# Nanobody substitutions against a bacterial ESAT-6-like protein

The target, a bacterial ESAT-6-like protein: MNMDDVHREMLQFRAALLDFNTHLGEALNNLETQHAEIAPHWKDEARQHYDEQWTQLHEIARRYVNQESVTHVEFLNSKLDALDRYLHGG

The starting binder, a 123-residue nanobody (VHH): QVQLQESGGGLVQAGGSLRLSCTTSGRITRTLLYSWFRQAPGEEREFVGAIQRFGDFPDYADSVKGRFTISRDNAKNTFYLQMNSLKTEDTAVYYCAAIGYDRDYPGSQFLYWGQGTQVTVSS

Modelled complex:
């Protein structure tokens, strides 16, 4: 695999990552809505355990979507810019 | 060509308030995520907060929770950072960022950055 192939694959990965991050955000919004709709109808000890697991999942996923994903894309942009300069600069 | 433009920075006394604005250009055809970052001299750029274009789930860095609020006005292609109870450690260049679709590459998403606006909080 040469560096032109690496550059093409990194571009494809960035596109996939951006798309994944957006779909994850949309999925989280849907799950939040559905979680809120269950609350008035399910009020036992099993529900309390479910809520604890939900809170952990939601906090991790929301932090990724809103915070870490931007940093990850910027890191990829930084590396793609460096690779582009190598391939097209001198 | 600047695709995001911050405004509203300046000098403010500790305990005061400031509202930053970020206007997106028509090049960005659909914004999906709005975010703010900041960078103090000699430090790495730091996440401040973000909100998606639709939905009510903003997120904030622990250092600003309860003091800063992100909001958006999709009709004006503008999003905001309301900063209250400012501290000297909030002094930084504030950058807006957005993820959205590009008019010239309509199947692809891109990350865009503003050029930054200085916020200085004096004691």
């Amino acid at each position: 695999m040469n560096m032109d192939d690496v550059h093409r694959e990194m571009l494809q990965f960035r596109a996939a990552l951006l798309d994944f991050n957006t779909h994850l955000g949309e999925a989280l919004n849907n799950l939040e809505t559905q979680h809120a709709e269950i609350a008035p109808h399910w009020k036992d000890e099993a529900r309390q355990h479910y809520d604890e697991q939900w809170t952990q999942l939601h906090e991790i996923a929301r932090r990724y979507v809103n915070q870490e994903s931007v940093t990850h894309v910027e890191f990829l942009n930084s590396k793609l810019d460096a690779l582009d300069r190598y391939l097209h600069g001198g | 060509q600047v695709q995001l433009q911050e405004s509203g920075g300046g000098l403010v006394q500790a305990g005061g308030s400031l509202r930053l604005s970020c206007t997106t250009s028509g090049r960005i055809t659909r914004t999906l995520l709005y975010s703010w970052f900041r960078q103090a001299p000699g430090e790495e750029r730091e996440f401040v907060g973000a909100i998606q274009r639709f939905g009510d789930f903003p997120d904030y860095a622990d250092s600003v929770k309860g003091r800063f609020t992100i909001s958006r006005d999709n009709a004006k292609n503008t999003f905001y950072l309301q900063m209250n109870s400012l501290k000297t450690e909030d002094t930084a260049v504030y950058y807006c960022a957005a993820i959205g679709y590009d008019r010239d590459y309509p199947g692809s998403q891109f990350l865009y950055w503003g050029q930054g606006t200085q916020v200085t909080v004096s004691s």

Every structure and outcome here is a computational prediction, and none comes from an assay. Numbering runs sequentially along each chain, without an antibody scheme.

The site is helical and mixes hydrophobic, polar and charged residues. The binder's CDR2 meets target G25, N29, E32, R62 and N66, while CDR1 touches target T22. CDR3 covers target L18, T22, V70, V73 and E74, and the binder's framework residues F37, F47 and W113 lie along the target between N66 and E74. The starting design is our first lead.

## Variant 1: F57N+Q109P

In silico, F57N+Q109P should lower affinity for the target. In the lead, F57 in CDR2 rests against target N29 and E32, and Q109 in CDR3 touches target L18 and hydrogen-bonds to T22. Asparagine offers less surface, and proline cannot make that side-chain bond. Either could matter, but the variant cannot be placed reliably, so its contacts are unknown.

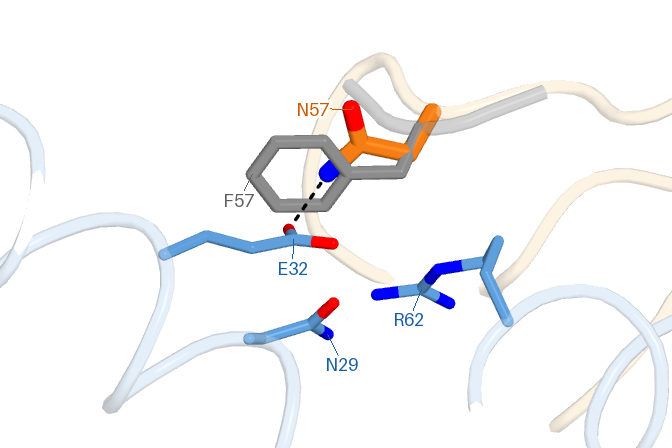
F57N near target N29, E32 and R62, with the old side chain gray, the new one orange and target residues blue. These views use one predicted model apiece and draw its polar contacts as dashes; the text goes by what most predictions agree on, which may be fewer bonds.

## Variant 2: F57T+L111Y

Looking at F57T+L111Y, the predicted verdict is strongly unfavorable. L111 in CDR3 normally nestles against target V70, V73 and E74. Tyrosine may crowd that patch while threonine shrinks the contact at binder position 57, though there is no trustworthy model of the complex to check.

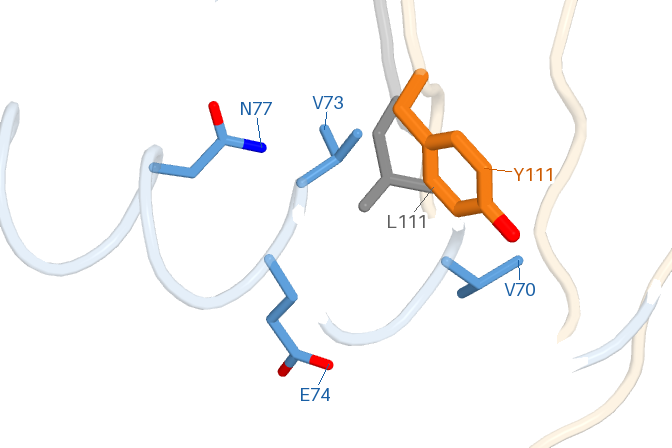
L111Y beside target V70, V73, E74 and N77.

## Variant 3: Q52R+F110D

The Q52R+F110D variant is predicted to bind far more tightly than the current lead. Q52 in CDR2 touches target G25 and hydrogen-bonds to N29 and R62. Arginine instead lies against target L28 and V65, hydrogen-bonds to N29 and N66, and forms a salt bridge with E32.

In CDR3, F110 only grazes target L18, whereas aspartate makes a salt bridge with target R14 and a hydrogen bond to N77. Both new residues thus find an opposite charge, which plausibly explains the gain. Nearby, binder D59 gains a salt bridge to target R62, binder L33 reaches target N66 and binder F57 reaches target H58, though some packing is lost elsewhere. Both substitutions carry forward.

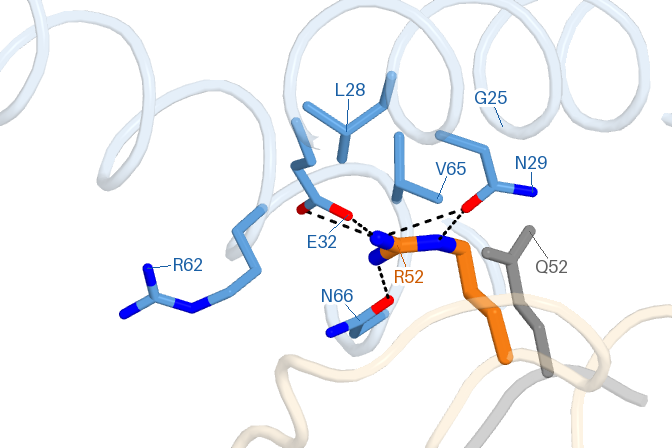
Q52R among target L28, N29, E32, V65 and N66.

## Variant 4: R52Q

Should R52Q be made, recognition of the target is expected to deteriorate. This reversal isolates binder position 52. Glutamine touches target G25 and V65 and hydrogen-bonds to N29 and R62, but the bridge to target E32 disappears, as does the one between binder D59 and target R62. Arginine's reach and charge appear to help both directly and through its neighbors, so it stays.

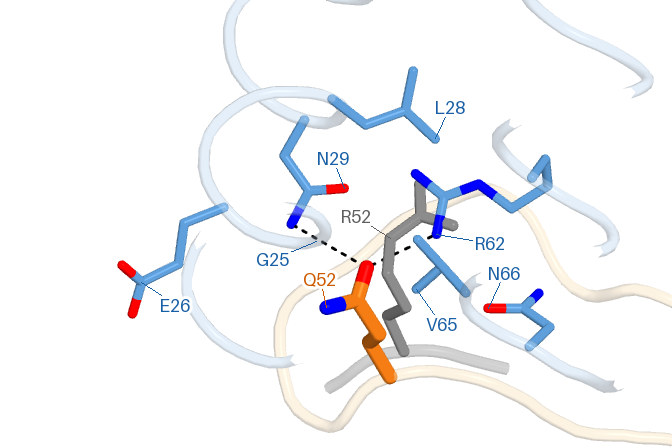
R52Q among target G25, L28, N29, R62 and V65.

## Variant 5: R52Q+F57N

Quick pass on R52Q+F57N: it seems to hurt predicted binding. The same salt bridges go as with R52Q alone. Binder N57 hydrogen-bonds to target E32 but gives up the ring's contact with H58, and the new bond apparently cannot cover the losses.

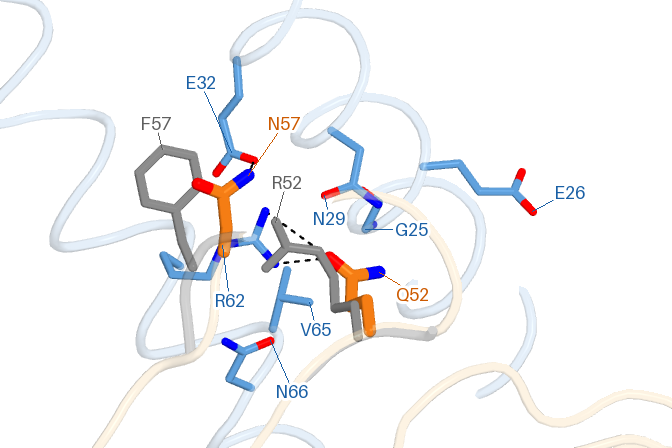
R52Q+F57N near target G25, E32, R62 and V65.

## Variant 6: R53W+F57N

When you put R53W+F57N into the binder, computed affinity falls. Position 53 in CDR2 has no lasting target contact as either residue, while N57 again trades contact with target H58 for a hydrogen bond to E32. New contacts from binder F54 and P58 do not rescue the pair. Position 57 is the more visible suspect, but this variant cannot separate the two.

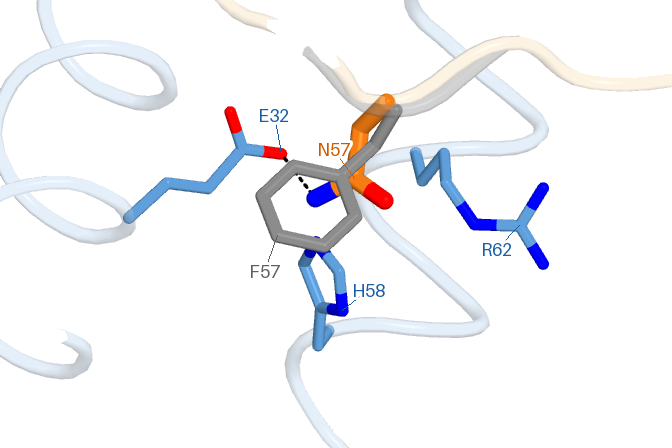
F57N beside target E32, H58 and R62.

## Variant 7: R52V

In silico, R52V should lower affinity sharply. No dependable bound arrangement emerges. Valine is short and can form neither arginine's salt bridge to target E32 nor its hydrogen bonds to N29 and N66. Glutamine retains some reach and polarity, which may be why it costs less.

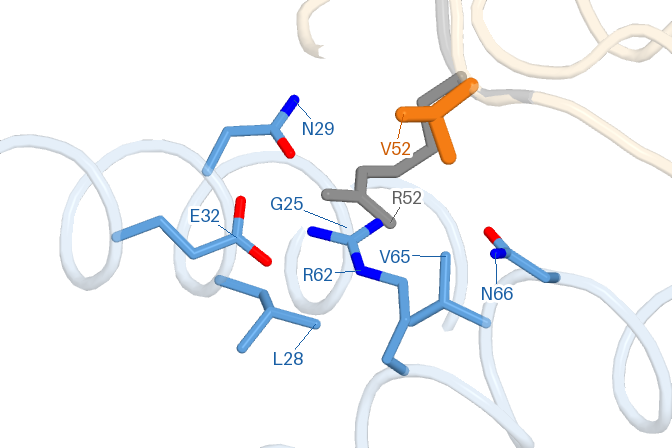
R52V among target L28, N29, E32, V65 and N66.

## Variant 8: L33S+D59N

For L33S+D59N, the computed verdict is strongly unfavorable. Serine in CDR1 loses leucine's contact with target N66. In CDR2, N59 still touches target R62 and hydrogen-bonds to N66, but the neutral amide cannot keep the salt bridge. Binder R52 also loses its hold on target L28, V65 and N66, suggesting that these binder residues support one another.

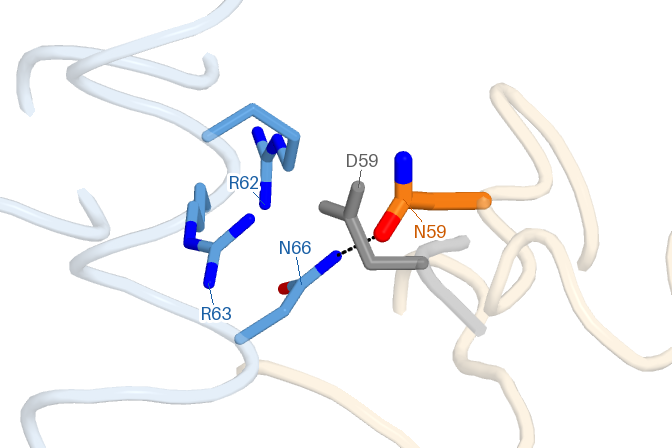
D59N beside target R62, R63 and N66.

## Variant 9: F57N+D110F

The F57N+D110F variant is expected to bind less tightly than the current lead. Binder F110 gives up aspartate's links to target R14 and N77 for a glancing touch on L18, and binder N57 loses target H58. Binder I99 regains contact with target L18, apparently too little to compensate. The lost charge pair is a plausible cost, but its share is not isolated.

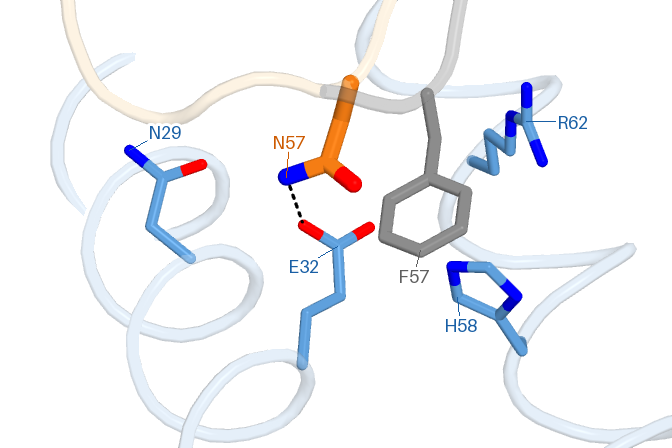
F57N near target N29, E32, H58 and R62.

## Variant 10: D59M+I99L

Should D59M+I99L be made, predicted recognition deteriorates badly. Methionine cannot reproduce aspartate's salt bridge with target R62, while I99 in CDR3 only skims target L18 and V70 in the lead. The variant's placement is too uncertain to inspect, but this is another large loss in which binder position 59 gives up its charge.

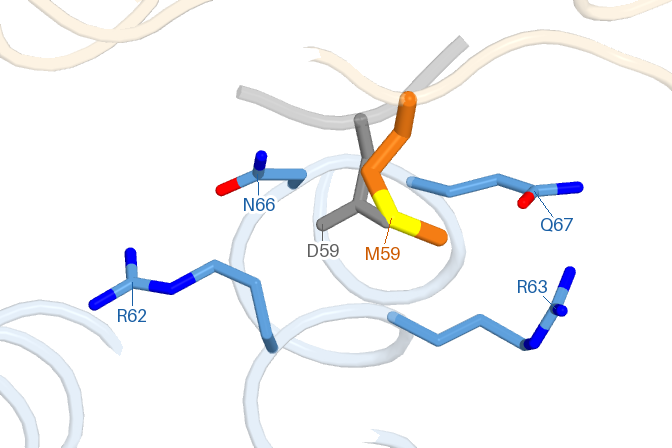
D59M beside target R62, R63, N66 and Q67.

## Variant 11: G100A

Quick pass on G100A: it seems to help modelled binding. Neither residue at this CDR3 position keeps contact with the target, but binder Q109 gains a hydrogen bond to the backbone of target L18. Alanine allows fewer backbone conformations than glycine, so it may steady the loop. G100A joins Q52R+F110D in the current lead.

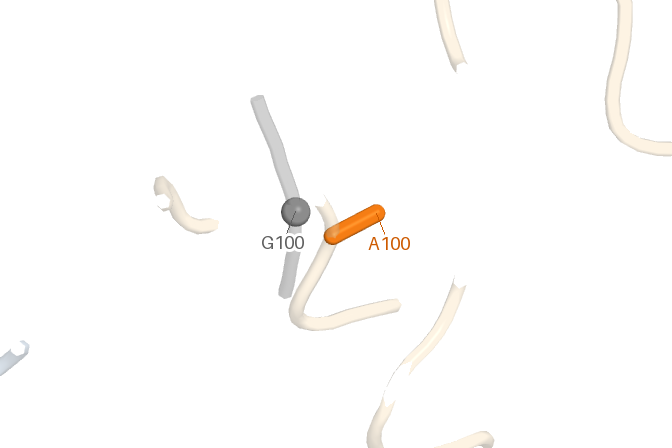
G100A, with no target residue close enough to draw.

## Variant 12: A50S+F57N

When you put A50S+F57N into the binder, predicted affinity falls. Serine in CDR2 keeps alanine's contact with target N66 and adds a hydrogen bond to its backbone. Binder N57 bonds to target E32 but leaves H58. Extra hydrogen bonds need not pay off, since polar groups must shed water to form them.

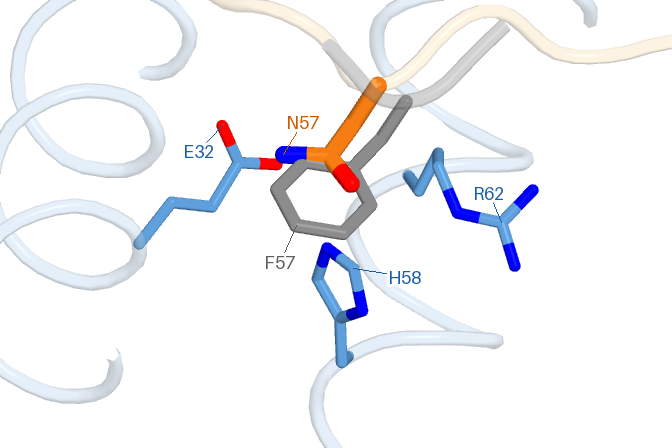
F57N near target E32, H58 and R62.

## Variant 13: L33I

In silico, L33I should leave affinity about the same. The side chain's contact moves from target N66 to V70. Binder F37, I99 and D110 gain contacts while Q109, L111 and W113 lose some, and the changes seem to cancel. The lead keeps leucine.

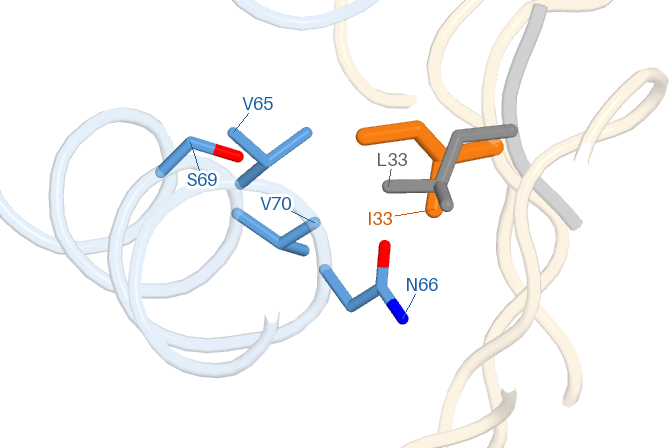
L33I beside target V65, N66, S69 and V70.

## Variant 14: L32H+F57R

Looking at L32H+F57R, the predicted verdict is neutral. Binder H32 rests on target T22 as leucine does. R57 loses the ring's contacts and sits near the like charge of target R62, but the backbones of binder G55 and D56 gain hydrogen bonds to target N29 and E32, respectively. Those may offset the cost. Neither substitution is kept.

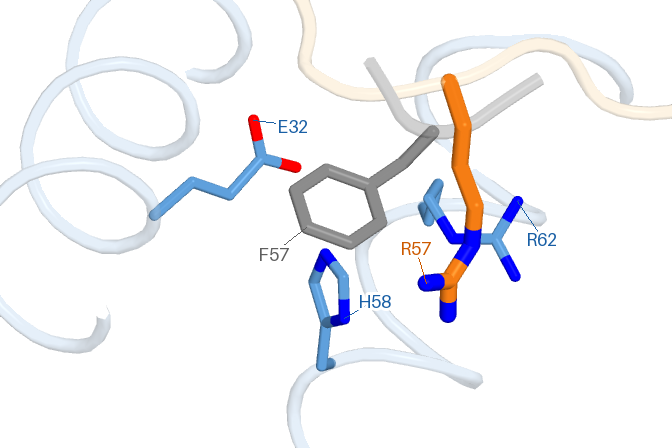
F57R near target E32, H58 and R62.

## Variant 15: F57N

The F57N variant is predicted to bind less tightly than the current lead, now with no second substitution to share the blame. Here asparagine keeps the contacts with target E32, H58 and N66 and adds a hydrogen bond to E32, so the local contacts do not explain the drop. Its smaller surface may matter. So might changes farther away, where binder Q109 and W113 lose hydrogen bonds even as other contacts form.

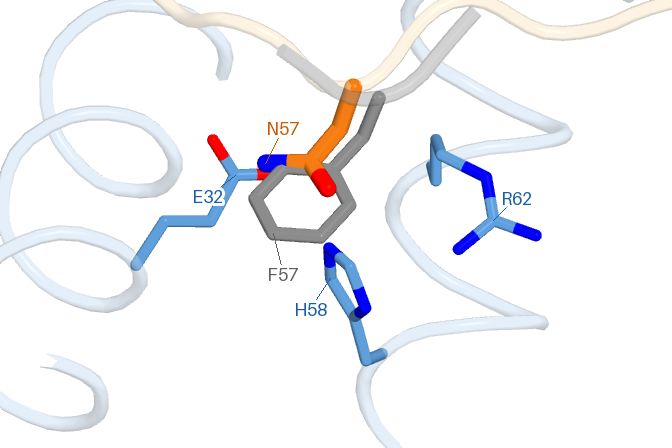
F57N alongside target E32, H58 and R62.

## Variant 16: R52Q+Q109P

Should R52Q+Q109P be made, recognition is predicted to deteriorate. Binder Q52 offers only a hydrogen bond to target E32 in place of arginine's network, and binder D59 again loses its bridge to target R62. P109 touches target L18 and T22 but hydrogen-bonds to neither. R52Q is already unfavorable alone, so proline's own cost is unclear.

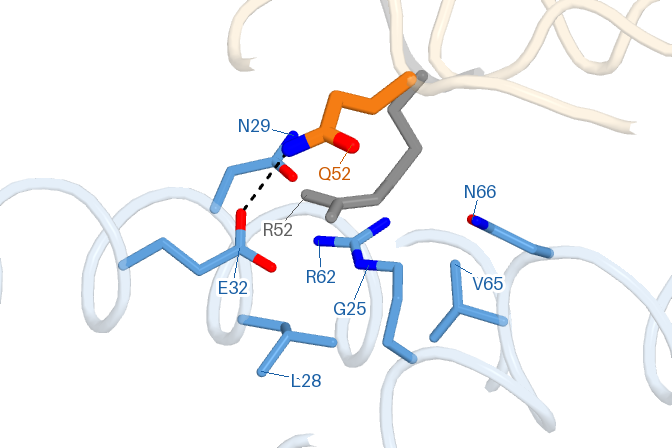
R52Q among target L28, N29, E32, R62 and N66.

## Variant 17: G55S+I99V

When you put G55S+I99V into the binder, computed affinity rises. G55 in CDR2 hardly reaches target E32, whereas serine hydrogen-bonds to it, with binder R52 and F57 still in place. V99 stays peripheral, just brushing target V70. The serine bond is the more obvious explanation, although neither substitution is tested alone. Both are kept.

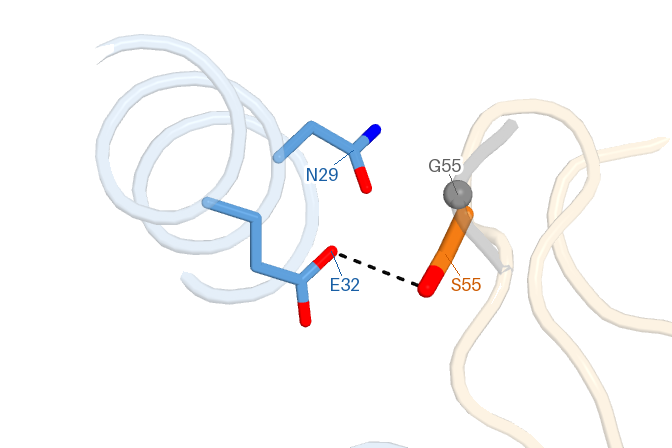
G55S beside target N29 and E32.

## The resulting design

The best design is Q52R+G55S+I99V+G100A+F110D, with a confidently modelled interface and far better predicted binding than the start.

Its sequence: QVQLQESGGGLVQAGGSLRLSCTTSGRITRTLLYSWFRQAPGEEREFVGAIRRFSDFPDYADSVKGRFTISRDNAKNTFYLQMNSLKTEDTAVYYCAAVAYDRDYPGSQDLYWGQGTQVTVSS

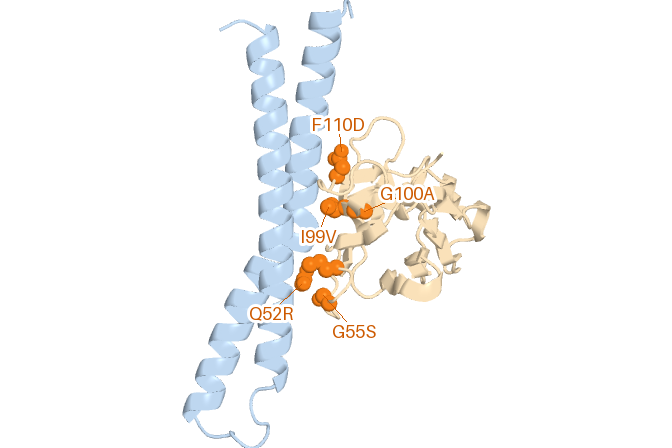
The whole final complex, with the target pale blue, the binder pale orange and side chains that differ from the start as orange spheres.

## What this target wants from a binder

The predictions favor matched charges with packing around them. The clearest case is arginine at binder position 52, long enough to lie against target L28 and V65 while pairing with E32. Aspartates at binder positions 59 and 110 complement target R62 and R14, though their support comes from paired substitutions.

Around these, the models favor phenylalanine over asparagine at binder position 57, alanine over glycine at 100, and serine at 55 together with valine at 99. Binder Q109 supplies hydrogen bonds at target L18 and T22, while binder F37, L111 and W113 cover the patch around target V70 and E74. Binder positions 32 and 33 appear to allow some variation.

The predictions argue against shorter, neutral residues at binder position 52 and small polar ones at 57. On less direct evidence, they also disfavor removing the charge at 59 or 110, proline at 109 and tyrosine at 111. A new hydrogen bond looks most useful when the existing salt bridges and packing survive alongside it.